# Fitting a minibinder to a DUF3052 domain

The surface this binder covers is a stretch of β-strands, bordered by loops and short pieces of helix and rich in lysine and arginine. It belongs to a bacterial DUF3052 domain-containing protein, and the 94-residue minibinder meets it with its second and fourth helices.

Target: MDPLIKKLNYKEQKLVAILGAPESFDPVVTTWRELADVDTHLKEDTRYDFLIAFARTAADIKQYASQLEGRLAEDAVFWIAYPKKSSKKYDSDISRDTGWQPIGELGMEGVRQVAIDEDWSALRFRSAKHIKSMKRDSRMALSKEGRKRTEKK

Starting binder: GDELINRLISILKEDENLHLYVRRVVDKILKKMSKKEALEYAKRFIRNAGKRYGPGSLEVESAFDMFLYFFEEQGMDEEVKIIKKKQEIYRSLN

Predicted starting complex, target first:
Amino acid sequence: MDPLIKKLNYKEQKLVAILGAPESFDPVVTTWRELADVDTHLKEDTRYDFLIAFARTAADIKQYASQLEGRLAEDAVFWIAYPKKSSKKYDSDISRDTGWQPIGELGMEGVRQVAIDEDWSALRFRSAKHIKSMKRDSRMALSKEGRKRTEKK
Amino acid sequence: GDELINRLISILKEDENLHLYVRRVVDKILKKMSKKEALEYAKRFIRNAGKRYGPGSLEVESAFDMFLYFFEEQGMDEEVKIIKKKQEIYRSLN
Repeated sequence: MDPLIKKLNYKEQKLVAILGAPESFDPVVTTWRELADVDTHLKEDTRYDFLIAFARTAADIKQYASQLEGRLAEDAVFWIAYPKKSSKKYDSDISRDTGWQPIGELGMEGVRQVAIDEDWSALRFRSAKHIKSMKRDSRMALSKEGRKRTEKK
Repeated sequence: GDELINRLISILKEDENLHLYVRRVVDKILKKMSKKEALEYAKRFIRNAGKRYGPGSLEVESAFDMFLYFFEEQGMDEEVKIIKKKQEIYRSLN
């Protein structure tokens, strides 16, 4: 399997949505079509088990949040790619920590970050209810209590 | 000390939902370091991940992505080159 497709948590999903991808991503899309059906536009009455959207601005993220309501399957693999600060091709008002409020309003949390290429990074989002159901708390209790102590001040 | 590094590496293996959390913790650590210290920290982290889970593991690739992102964000071009060369070596071992 292509290393980038594997890095994006692709497994055996039969249908993948790839929205707003730059031309530099076309070779990856071609490779992905060997593994799955690829939609580059949202189909009516379709929910996606795997979706990656390329946002150039915070306004794009807000638009995707609106368009994607009801379009993600339960616990779908969902990425938003955004331009790196170091990119020479793209100027963006998105950062790892800014521009994501519309996604949070869908009840989703950022869980992973990966590099796509020299210009693009991506964040994976997941519904908060699925994060809690994983029972990861025993090792993370110290981290959450540490944040609670510093935040209560 | 390597105790915190090894704990963070364990979290990368045990819970995919905490990869972004690990990255934020490491960012805070690196921001307190000189360029030389940050590069050595990255090398130790990657080496420990490779020893524990193998050079081709998702944990090693996650570590490379994490440090490259930080060094790129900080404009640390020499450190980026060094880490990219190490990544090529690790990938060739698979």

All structures and outcomes here are computed, so every verdict on binding is a prediction, never a measurement. Each candidate makes one change to the baseline, the best design so far.

## Helix 2 and its partner, helix 4

Binder R24 forms a salt bridge with target D97 but lies near the like-charged R96. Does R24K damage binding?

Prediction: It doesn't; binding is stable. Lysine only grazes those two residues, so weaker attraction and weaker repulsion may cancel. The baseline keeps R24.

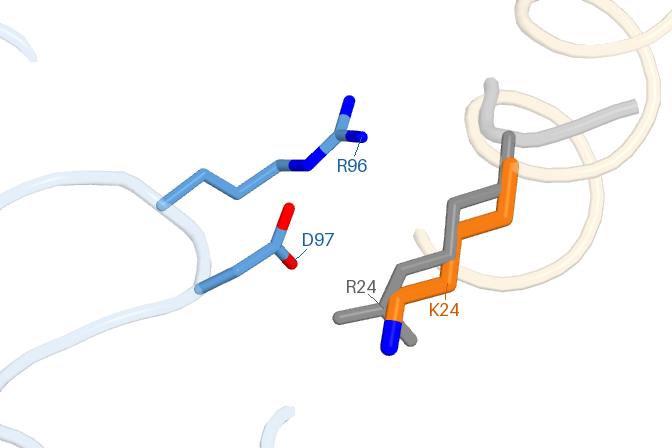
R24K beside target R96 and D97, with the old side chain gray, the new one orange and target residues blue. Only one of the repeated predictions is pictured each time, with dashes for its possible hydrogen bonds; the text goes by what most predictions agree on, which may be fewer bonds.

Binder D27 pairs with target R96 in a salt bridge. How does affinity respond to D27V?

Prediction: It falls sharply. The candidate yields no reliable bound structure, so its contacts cannot be read, but losing the negative charge is a plausible cause. D27 stays.

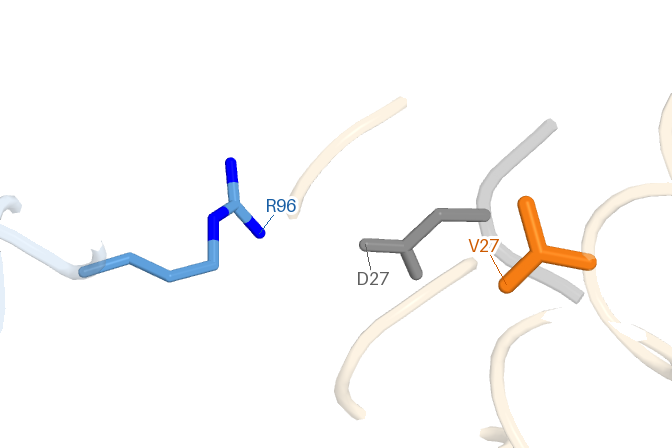
D27V with target R96.

On helix 4, binder S62 has no lasting contact with the target. Were the binder to carry S62P, how would it fare?

Prediction: Likely on par with the baseline. Proline makes no lasting contact either, although binder L18 now touches target S138. Proline often disturbs a helix, yet no cost is apparent here. The change is set aside.

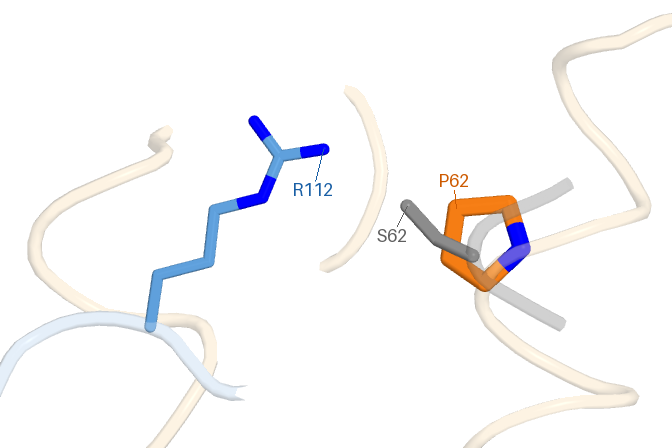
S62P with target R112.

Binder L18 rests against target R136. After L18V, how well does the design bind?

Prediction: Probably less well than before. Valine just brushes target S133, the binder shifts, and hydrogen bonds to target R126 and Y82 disappear. Leucine's longer reach may help seat the helix, and it is retained.

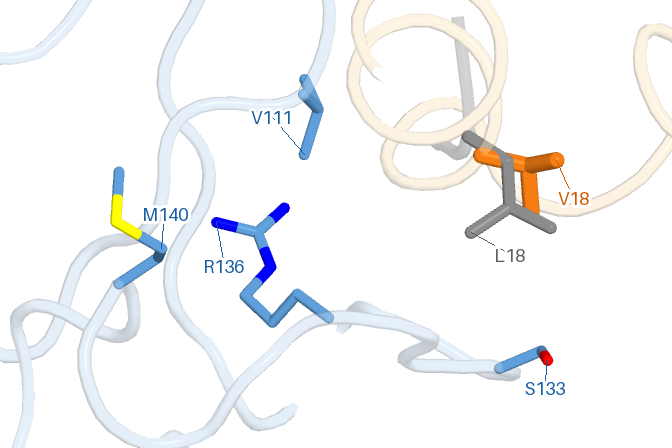
L18V with target V111, S133, R136 and M140.

Return to binder D27 and its salt bridge with target R96. Should D27Q be considered a downgrade?

Prediction: Yes, a large one. Again no trustworthy complex emerges. Glutamine is polar but neutral, which suggests that hydrogen-bonding ability cannot replace the charge. The baseline is unchanged.

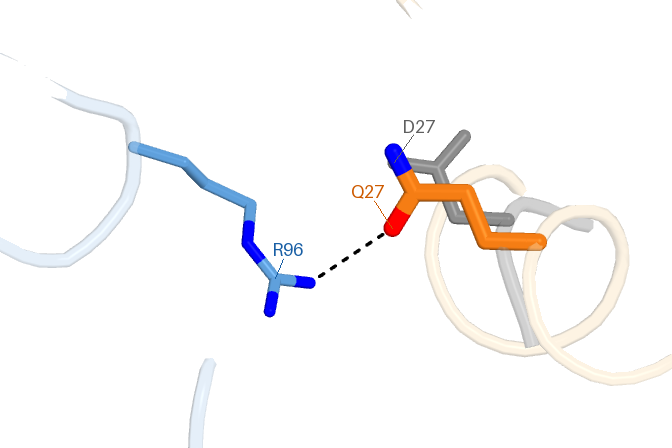
D27Q with target R96.

## Helix 2 and the target's arginines

Binder R24 still sits between attraction to target D97 and repulsion from R96. Does R24Y harm binding?

Prediction: It doesn't; binding improves. Tyrosine lies against target R96, D97 and M140 and hydrogen-bonds to D97, while binder Y21 gains contact with target K135. A neutral ring seems to add packing and preserve a polar link without the repulsion. This candidate becomes the baseline.

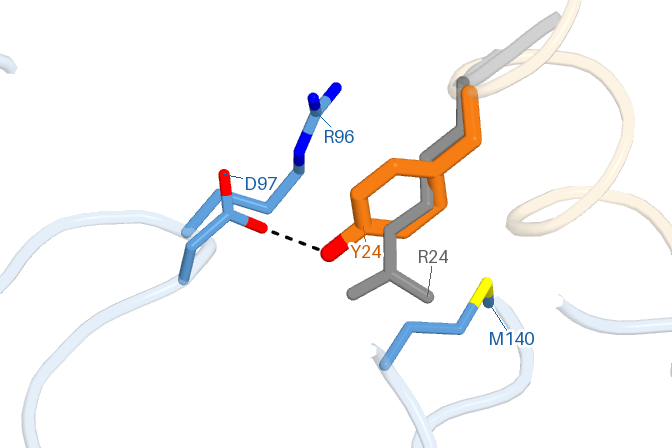
R24Y with target R96, D97 and M140.

Binder N17 touches target V111, R126 and I131 and hydrogen-bonds to R126. What does N17D do to affinity?

Prediction: Affinity rises. Aspartate has nearly the same shape and turns the link with R126 into a salt bridge, the likely source of the gain. Elsewhere, binder K28 pairs with target D137, while binder E16 loses target R124. N17D is carried forward.

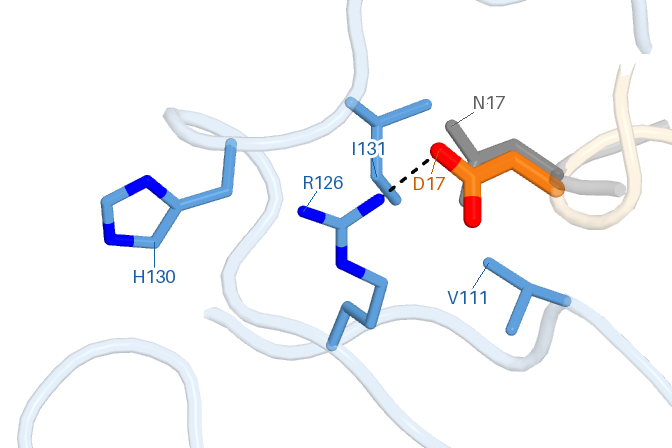
N17D with target V111, R126, H130 and I131.

## Helix 4 and the near end of helix 2

Binder S62 still makes no steady contact with the target. How would a binder carrying S62Y compare?

Prediction: Likely better than the baseline. Tyrosine nestles against target K7, R112 and V114 and hydrogen-bonds to N9 and R112. It apparently spans a gap that serine and proline leave open. The salt bridge to target R124 returns and the one to D137 lapses. S62Y joins the baseline.

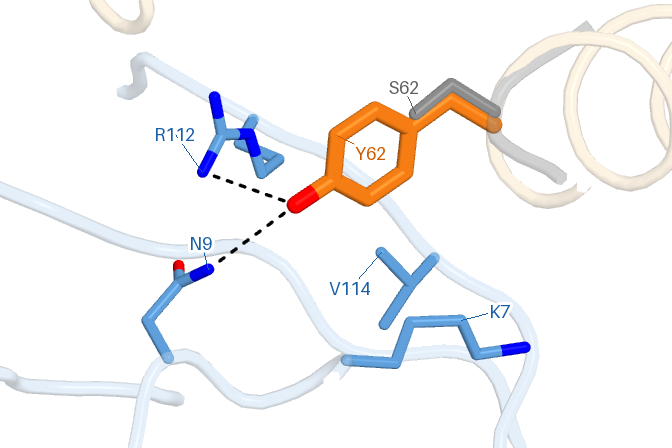
S62Y with target K7, N9, R112 and V114.

Binder Y69 hydrogen-bonds to target Y82 and leans on R96 and Q113. How well does the design bind after Y69Q?

Prediction: Probably less well. Glutamine keeps touching target Q113 and hydrogen-bonds to it and to the V114 backbone, but gives up Y82 and R96. The new bonds seem not to repay the loss of the broad ring, so Y69 remains.

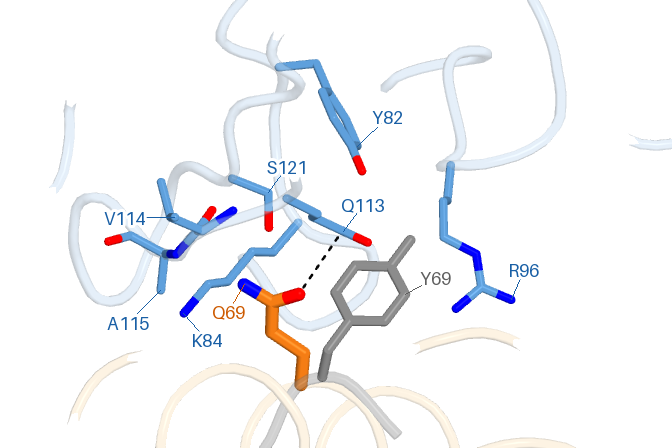
Y69Q with target Y82, R96, Q113 and V114.

Binder D17 holds its salt bridge with target R126 and touches I131. Is D17F a step down?

Prediction: Yes, a steep one. Phenylalanine contacts target E109, V111, I131 and M134, but the R126 bridge goes, as does the one from binder E16 to target R124. Both asparagine and aspartate engage R126, and nonpolar bulk appears a poor substitute. D17 is kept.

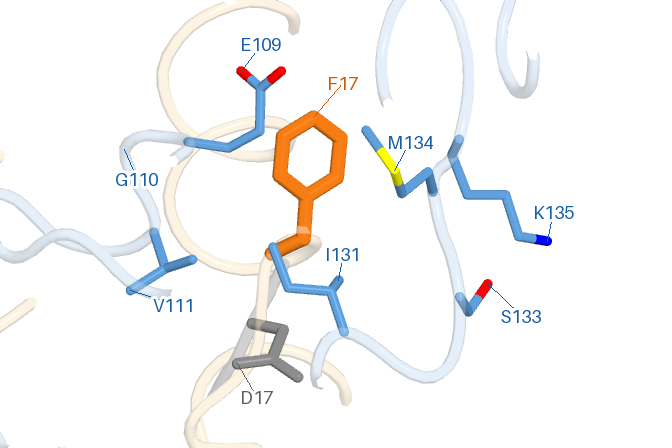
D17F with target E109, V111, I131 and M134.

Binder Y62 engages target K7, N9, R112 and V114. Does Y62K damage binding?

Prediction: It does; binding suffers badly. Lysine finds no stable partner, and binder L58 loses touch with target K6 and K7. Removing the ring's contacts probably explains much of this, and a positive charge near K7 and R112 may add to it. Y62 stays.

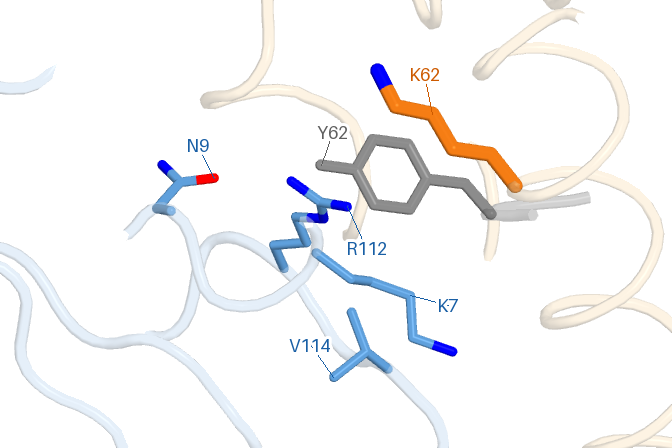
Y62K with target K7, N9, R112 and V114.

Binder E72 forms a salt bridge with target K84 and touches S86. Where does affinity go with E72F?

Prediction: It drops a long way. Phenylalanine lies against target K85 and S86 but cannot pair with K84. Binder E73 gains a bridge to K85, while contacts with target K7 and Y82 are lost. This lysine-bearing loop seems to favor an acidic partner, and the baseline keeps E72.

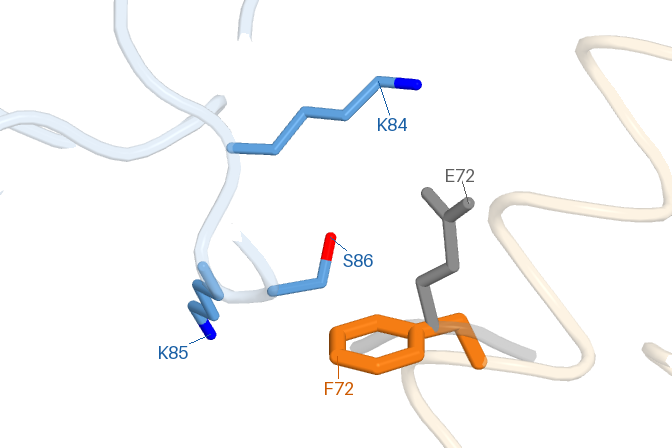
E72F with target K84, K85 and S86.

## Across the target's strands and loops

In the current baseline, binder D27 is still paired with target R96. Were it changed by D27L, how would the binder fare?

Prediction: Likely far worse. Leucine scarcely reaches R96, and binder Y69 loses its hydrogen bond to target Y82. Valine, glutamine and leucine differ in shape and polarity but all lack charge, which points to the salt bridge as what matters. D27 is retained.

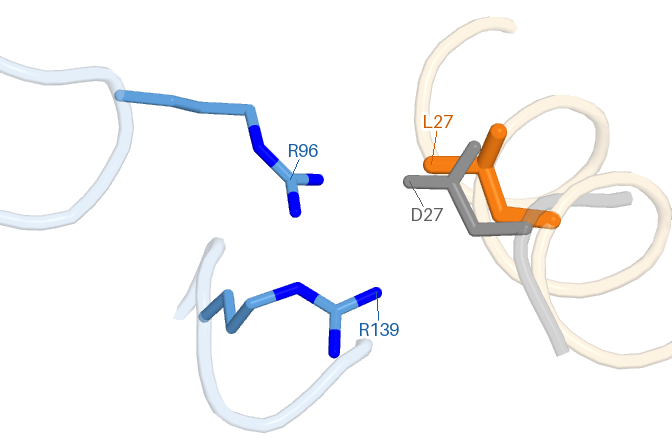
D27L with target R96 and R139.

Binder L20 sits against target G110, V111, R112 and L123, and its backbone hydrogen-bonds to that of V111. After L20V, how well does the design bind?

Prediction: Probably about as well as before. Valine loses L123 but preserves the rest, including the backbone bond, so leucine's extra length appears dispensable. The baseline keeps L20.

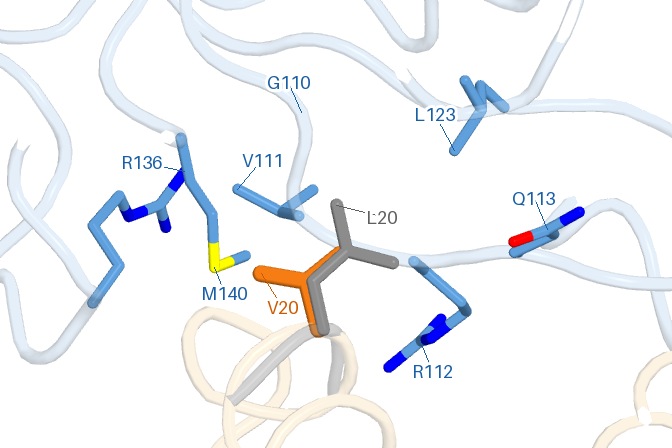
L20V with target G110, V111, R112 and L123.

Binder E16 makes a salt bridge with target R124. Would E16Q count as a downgrade?

Prediction: No, essentially a lateral move. Glutamine only skims target V111, R112 and R124. This bridge comes and goes among earlier candidates, consistent with a minor role. The change is not adopted.

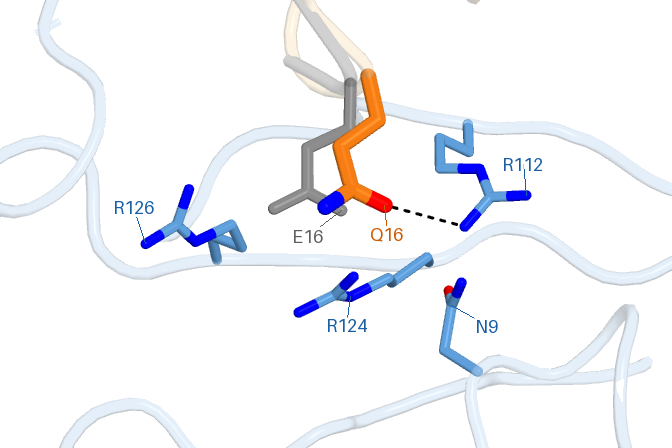
E16Q with target R112 and R124.

Binder D65 pairs with target K7, touches V114 and A115, and hydrogen-bonds to the A115 backbone. Does D65T hurt binding?

Prediction: It does, severely. Threonine keeps only the V114 contact, and binder L58 comes away from target K6 and K7. The carboxylate probably anchors helix 4 by serving two partners at once. D65 remains.

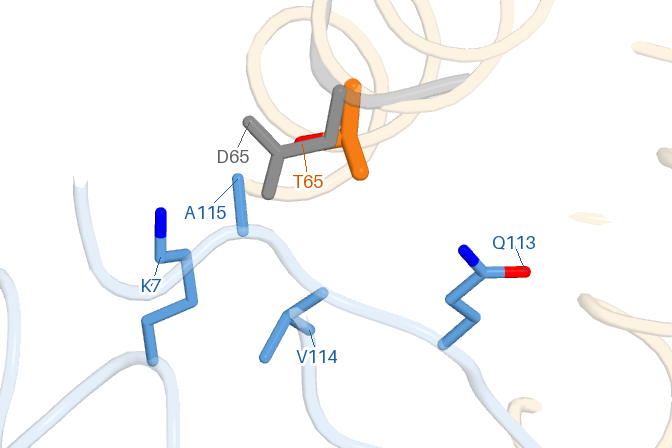
D65T with target K7, V114 and A115.

Binder Y24 now rests against target D137 and M140, with a hydrogen bond to D137. How does affinity respond to the reversal Y24R?

Prediction: It holds steady. Arginine restores the salt bridge with target D97 but sits near the positive R96 and R136. A distant bridge also forms between binder K84 and target E118. Tyrosine's earlier advantage may depend on the rest of the design, though the contacts do not settle why. Y24 is kept.

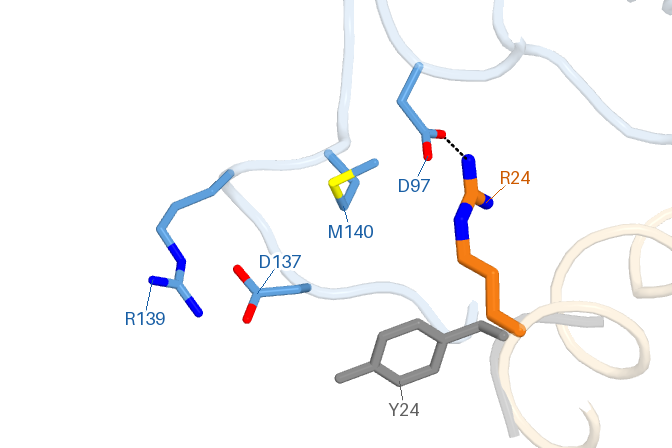
Y24R with target D97, D137, R139 and M140.

Binder R23 touches and hydrogen-bonds to target Q113, close to the positive R96. How would a binder with R23Q fare?

Prediction: Likely better than the baseline. Glutamine keeps the Q113 hydrogen bond without the charge, and relief of repulsion is the likely benefit. Binder L20 and Y21 gain contact with target M140, and Y21 with R136, although the bond to target Y82 is lost. R23Q is adopted.

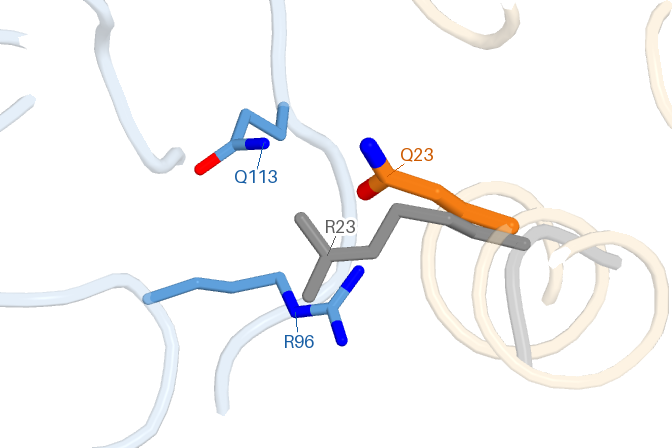
R23Q with target R96 and Q113.

## The interface as a whole

The best design combines N17D, R23Q, R24Y and S62Y. It is predicted to bind far better than the starting binder, with a confidently modelled interface.

Final binder: GDELINRLISILKEDEDLHLYVQYVVDKILKKMSKKEALEYAKRFIRNAGKRYGPGSLEVEYAFDMFLYFFEEQGMDEEVKIIKKKQEIYRSLN

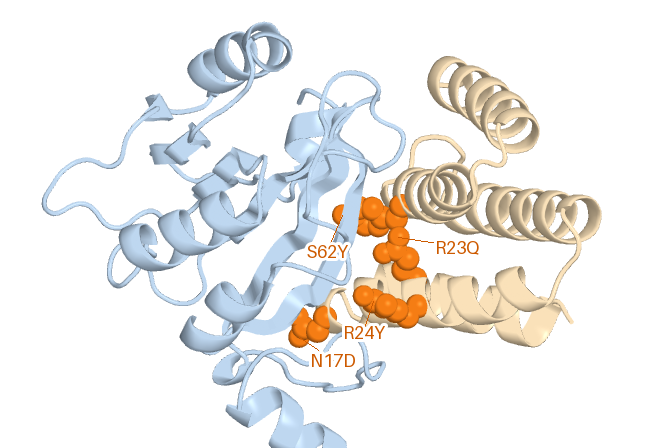
The final complex, with the target pale blue, the binder pale orange and side chains that differ from the start as orange spheres.

The predictions favor acidic binder residues at particular places on this positive surface: D17 against target R126, D27 against R96, D65 against K7 and the A115 backbone, and E72 against K84. Not every salt bridge counts equally, since binder E16 can be neutralized at no evident cost.

Between these anchors they favor tyrosine at binder position 62, reaching target K7, N9, R112 and V114, and at 69, covering target R96 and Q113. Binder position 23 does better with neutral glutamine facing target Q113, and position 18 with leucine than valine. Position 20 accepts either of those nonpolar residues, while tyrosine's advantage at 24 depends on context.

They argue against trading the acidic anchors for neutral or nonpolar side chains, even bulky ones that touch more of the target, and against placing a positive charge at binder position 23 or 62, beside the target's own arginines and lysines.